Side-chain swaps in a minibinder for a PTS EIIA domain

The target was a PTS EIIA type-1 domain-containing protein from Bacillota.

Target sequence: MLSIFKKKKSKELYAPVVGEAVSLDCVPDQVFASRMMGEGVAFKFEGETICSPCDAEVVLVAKTKHAIGLESNGLEILIHVGLDTVNLNGQGFKLCVKVGDKVKRGESLLKIDRNYMESKNIDLLTPMVITSKDIKLNICEPTKVDLNSIVISLV

Starting minibinder sequence: NSSKKTFKFKIVAYQLLSEFRKHGATEEKLEELYEEMYEAFEETEDEEDMIEQMKELFEKYKNQ

All structures and changes in binding described here were predicted, and none was measured.

The first variant combined Y14F, S18T and Y38F. In the binder's first helix, Y14 lay against target D29, V31, F32, M37 and H80, and both it and S18 hydrogen-bonded to D29. Y38, in the second helix, only grazed target K133. Predicted binding was much weaker. F14 kept the same neighbours but had no hydroxyl for D29, while T18 retained its bond. Binder K8 and R21 also lost packing contacts. The missing hydroxyl may have contributed, but the swaps could not be separated.

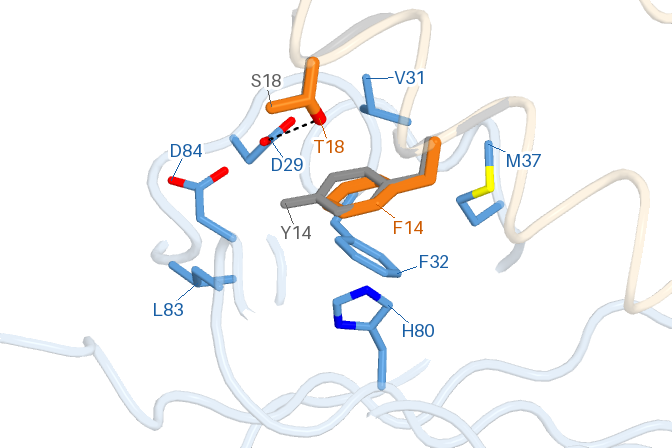
Y14F and S18T near target D29, V31, F32, M37 and H80, with old side chains in gray, new ones in orange and target residues in blue. Here and below, any dashes link polar atoms that lie close in one sampled model; the text goes by what most predictions agree on, which may be fewer bonds.

Next came K10E, in the first helix, where the lysine hydrogen-bonded to the backbone of target M36 and rested against M37 and T131. The swap was predicted to diminish binding sharply. No reliable bound arrangement emerged. Glutamate is shorter, oppositely charged and unable to donate a hydrogen bond to a backbone carbonyl, so it probably suited this site poorly.

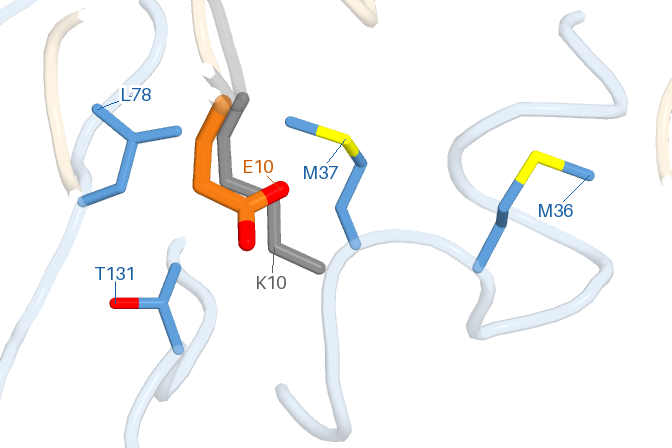
K10E with target M36, M37, L78 and T131.

E31K reversed a charge in the second helix, where the glutamate touched target M36. Predicted binding was stronger, and this variant became the working design. K31 touched the same methionine, so the contacts did not explain the gain. A more favourable charge balance was one possibility.

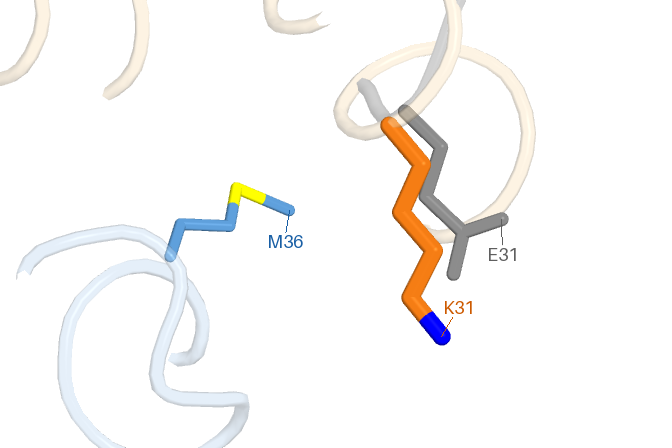
E31K beside target M36.

K10P again replaced the lysine that reached the target's M36 backbone, M37 and T131. By the model, this variant was far less likely to bind. It could not be placed on the target with confidence. Proline lacks the reach and amino group of lysine, and it may also have distorted the helix.

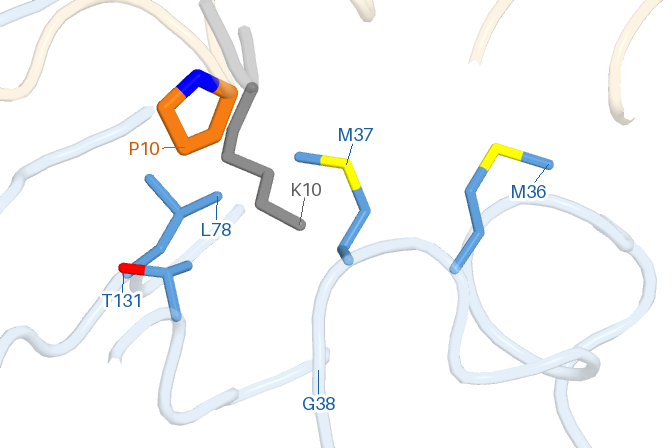
K10P near target M36, M37, G38 and T131.

F7H altered a first-helix residue that covered target V59, L60, G69, L70, E76, I77 and L78. Predicted binding fell steeply. The histidine formed hydrogen bonds to the backbone of L70 and I77 but lost touch with L60 and L78, and binder S3 lost its bond to target E76. The new bonds probably could not repay the cost of burying a polar ring against these largely nonpolar strands.

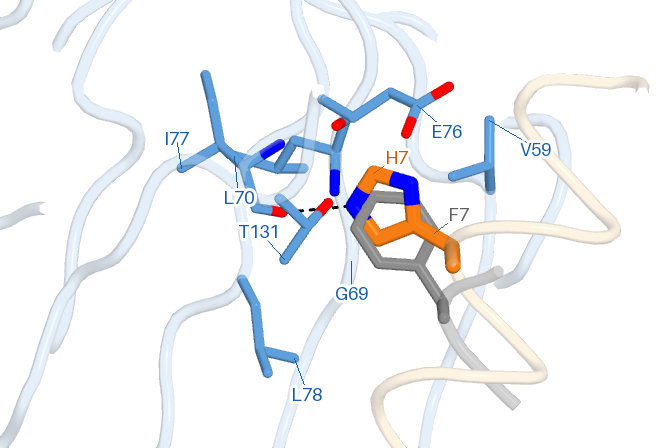
F7H against target V59, G69, L70, E76, I77 and L78.

S3Q and I11V were made together in the first helix. S3 had hydrogen-bonded to target E71 and E76, and I11 had sat against target A67 and L78. The pair was predicted to diminish binding greatly. Q3 touched E71 without either bond, and the shorter V11 only skimmed the surface beneath it. Lost polar bonds, looser hydrophobic packing or both could have been responsible.

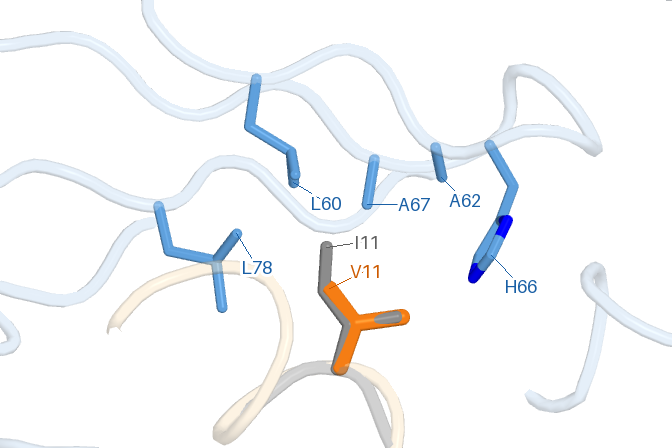
I11V above target L60, H66, A67 and L78.

The next variant carried K10Y, Y14M and S18M. Binder K10 had bonded to the target's M36 backbone, Y14 had bonded to D29 while lying against V31, F32, M37 and H80, and S18 now made only faint contact around D29. Predicted binding was far weaker. All the new side chains found nonpolar partners, but the hydrogen bonds from positions 10 and 14 disappeared, as did the salt bridge from binder R21 to target D29. Extra packing apparently did not make up for these combined losses.

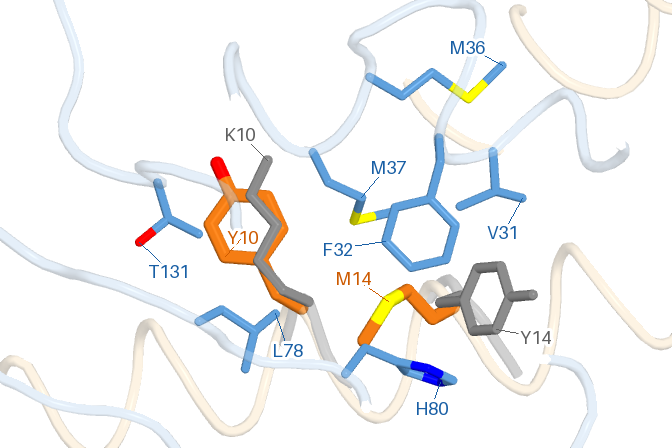
Y14M and K10Y among target V31, F32, M37, H80 and T131.

T6S, F7L and Q15E followed, all in the first helix. T6 had brushed target E76 and T131, F7 had covered the strand surface around L60, G69 and L78, and Q15 had touched V86. The combination was predicted to boost binding and was carried forward as the working design. S6 hydrogen-bonded to target E76, and E15 to target H66 and H80, plausible partners for a carboxylate. L7 covered less surface but kept L60, G69, E76 and L78. This variant alone could not show which swap mattered.

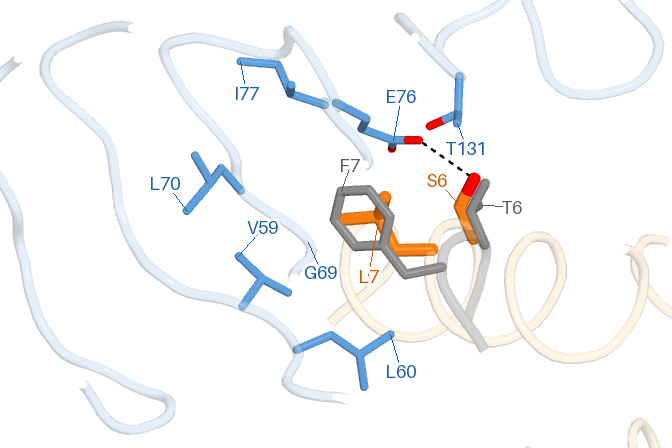
F7L and T6S near target L60, G69, E76 and T131.

L7F restored phenylalanine alone, in place of the leucine that met target L60, G69, E76 and L78. By the model, the variant was much less likely to bind. The ring regained target V59, L70 and I77, while binder K8 lost contact with L60. Leucine was therefore preferred in this background despite touching less. The bulkier ring may have kept the helix from settling well on the strands.

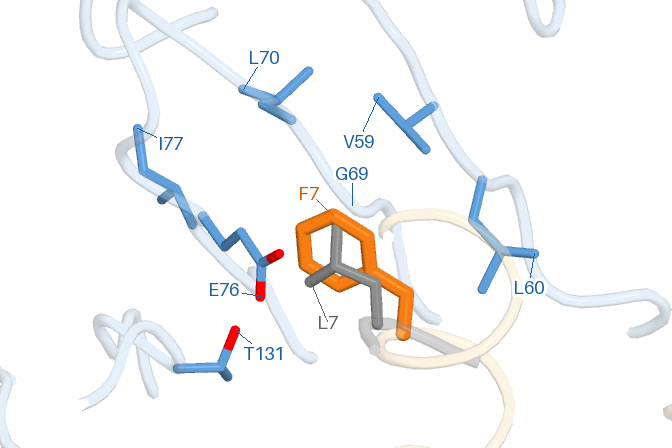
L7F against target V59, L60, G69, L70 and I77.

L7F was then paired with E45D. Binder L7 lay on the same strand surface, whereas E45, in a loop, had no lasting contact with the target. Predicted binding was again much weaker. D45 made no lasting contact either, S3 lost packing against target E71 and E76, and E15 lost its bond to target H80. Given the preceding variant, phenylalanine was the likely cause.

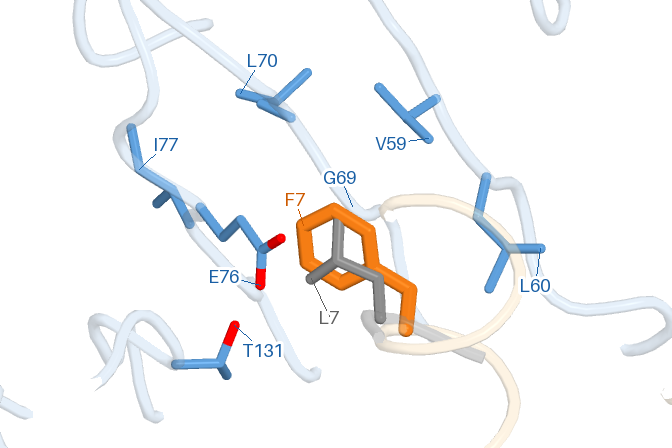
L7F with target L60, G69, E76 and T131.

K10I, Y14W and L17Y changed successive turns of the first helix. K10 had bonded to the target's M36 backbone, Y14 had occupied the patch around D29, F32 and H80, and L17 had touched V31 and M36. The swaps were predicted to diminish binding severely. The model found no dependable placement for the binder. Removing the lysine may have been enough, as it was earlier, although the larger rings could also have crowded the interface.

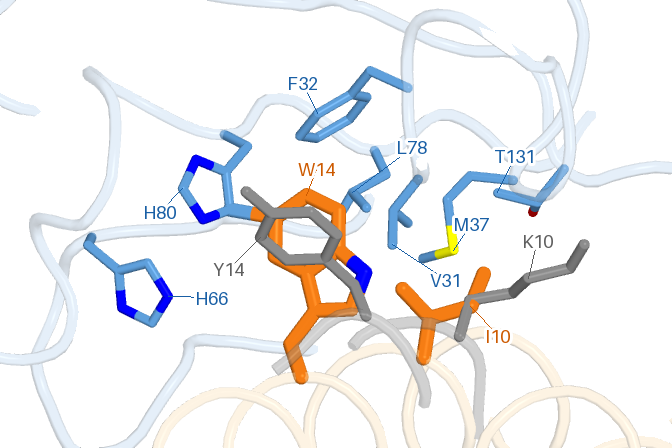
Y14W and K10I near target V31, F32, M37, H80 and T131.

Another variant combined I11M, Y14F and Y34V. Binder I11 had met target L60, A67 and L78, Y14 had bonded to D29, and Y34, in the second helix, had rested on M36 and M37. Predicted binding dropped markedly. M11 reached target A62 but left L78, F14 lost D29, and V34 lost M37. The backbone bond from binder K10 also vanished. A new salt bridge from binder E42 to target K133 apparently could not offset this general loosening.

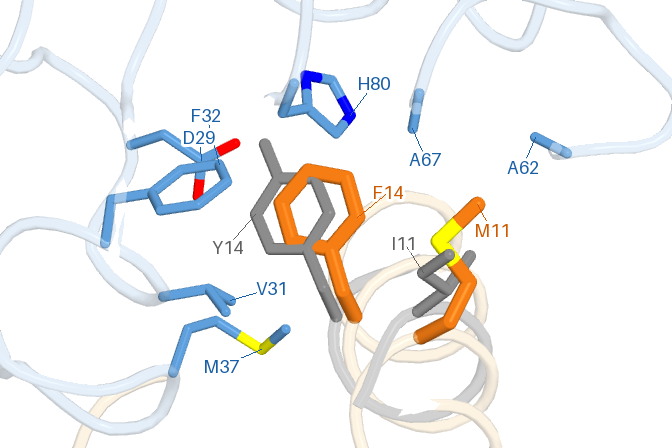
Y14F and I11M near target D29, F32, M37, A62 and A67.

K8L and E27L each exchanged a charged residue for leucine. K8, in the first helix, had touched target L60, and E27, in the second, had hydrogen-bonded to target Q30. By the model, this variant was more likely to bind, and it became the working design. L8 stayed against L60, while L27 gave up Q30 and settled against target S34. A better hydrophobic match at L60, or leucine's preference for helices, may have helped, though neither swap was tested alone.

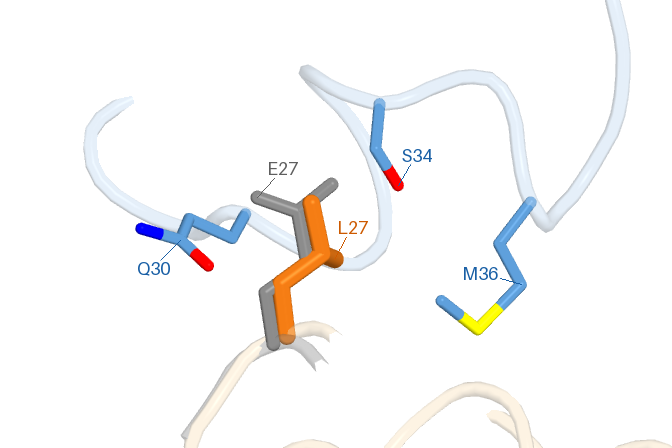
E27L beside target Q30, S34 and M36.

S2D, L17A and R21K were introduced along the first helix. S2 had only grazed target E76, L17 had touched V31, and R21 had formed a salt bridge with D29. Predicted binding was weaker. D2 remained marginal and A17 still met V31, but K21 lost the salt bridge and binder S18 lost its bond to D29. Reduced pairing with that aspartate was a plausible cause, since lysine lacks the broad bonding head of arginine.

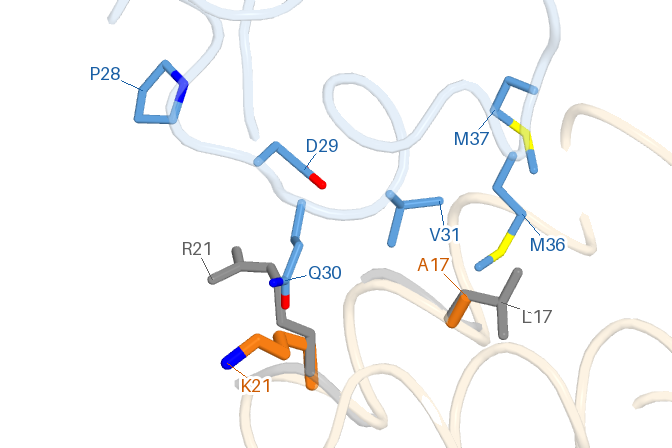
R21K and L17A near target P28, D29, Q30 and V31.

S2N, E15A and Y34K came next. Binder S2 had lain at the fringe of target E76, E15 had bonded to H66 and H80 and touched V86, and Y34 had covered M36 and M37. The set was predicted to diminish binding. Neither N2 nor A15 held a steady contact, K34 kept only M36, and K10 lost its backbone bond. The loss of the histidine bonds and the reduced cover of M37 could both have contributed.

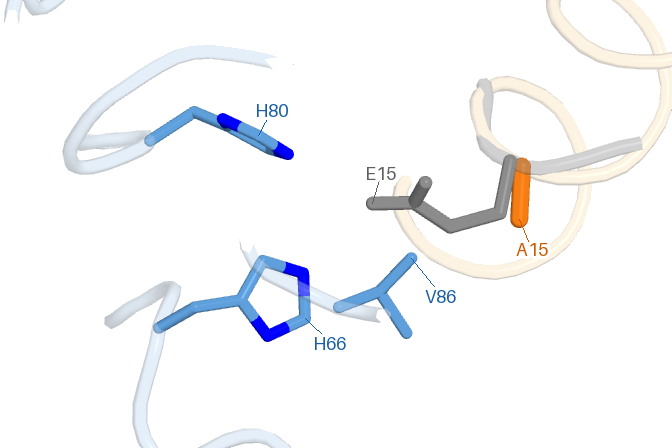
E15A with target H66, H80 and V86.

Y14I was combined with L27Y. Y14 had bonded to target D29 and lain against V31, F32, M37 and H80, while L27 had touched S34. Predicted binding was essentially unchanged, and neither swap was kept. I14 retained F32, M37 and H80, and Y27 spread across target Q30, S34 and M36, possibly compensating for what position 14 lost. The backbone bond from binder K10 was also absent, so neither that bond nor the Y14 hydroxyl was indispensable in this setting.

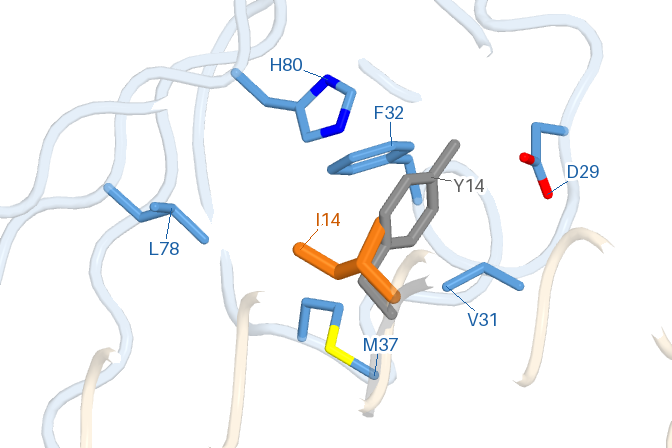
Y14I among target D29, V31, F32, M37 and H80.

S6A removed the first-helix hydroxyl that bonded to target E76. The variant was about as likely to bind, by the model, and the working design kept its serine. A6 scarcely reached E76. The bond therefore seemed to add little, perhaps because water could satisfy the glutamate equally well.

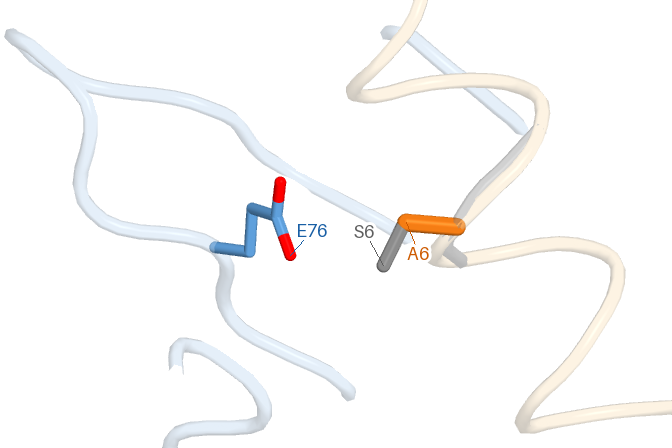
S6A beside target E76.

L30I changed a second-helix residue that only skimmed target V31 and M36. Predicted binding stayed about the same, and the swap was not retained. I30 made firmer contact with M36, but this exchange of similar side chains at the edge of the interface probably altered too little to matter.

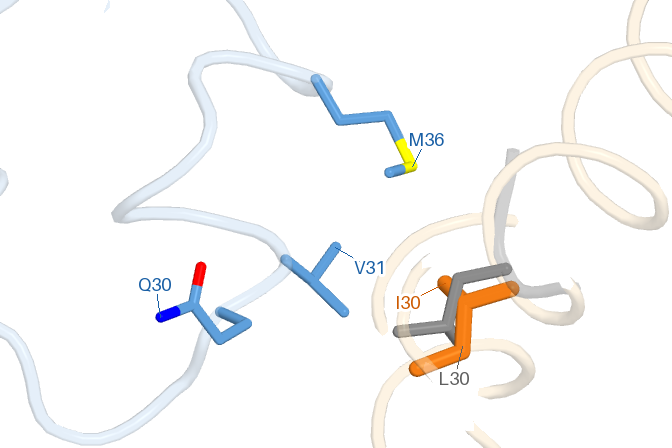
L30I near target Q30, V31 and M36.

The best design overall was the working design reached with K8L and E27L, which also carried T6S, F7L, Q15E and E31K. Its interface was modelled with confidence, and its predicted binding was much stronger than that of the starting design.

Final minibinder sequence: NSSKKSLLFKIVAYELLSEFRKHGATLEKLKELYEEMYEAFEETEDEEDMIEQMKELFEKYKNQ

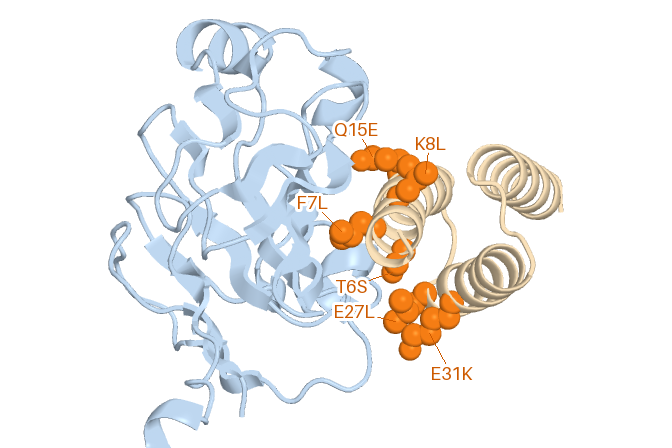
The whole final complex, with the target in pale blue, the binder in pale orange and the side chains that differ from the start as orange spheres.

Taken together, the predictions favoured a binder whose first helix laid nonpolar side chains on the target strands around L60, A67, G69 and L78. Single swaps gave the clearest evidence at position 7, where leucine was preferred to phenylalanine and phenylalanine to histidine. They also supported lysine at position 10, reaching past target M37 to the M36 backbone, and lysine over glutamate at position 31. Combined swaps pointed, less firmly, to isoleucine at 11, leucine at 8 and 27, and a large side chain such as tyrosine at 34 to cover the target's methionines. Position 14 suited a side chain able to pack against target F32, M37 and H80, with tyrosine adding a bond to D29.

Around this core, the favoured polar contacts were binder S3 with target E76, E15 with H66 and H80, and S18 and R21 with D29, although none was tested in isolation. Positions 6 and 30 tolerated small changes. The predictions argued against replacing K10, placing a polar or bulky ring at position 7, or giving up several polar contacts at once. They did not reward a side chain simply for touching more of the target.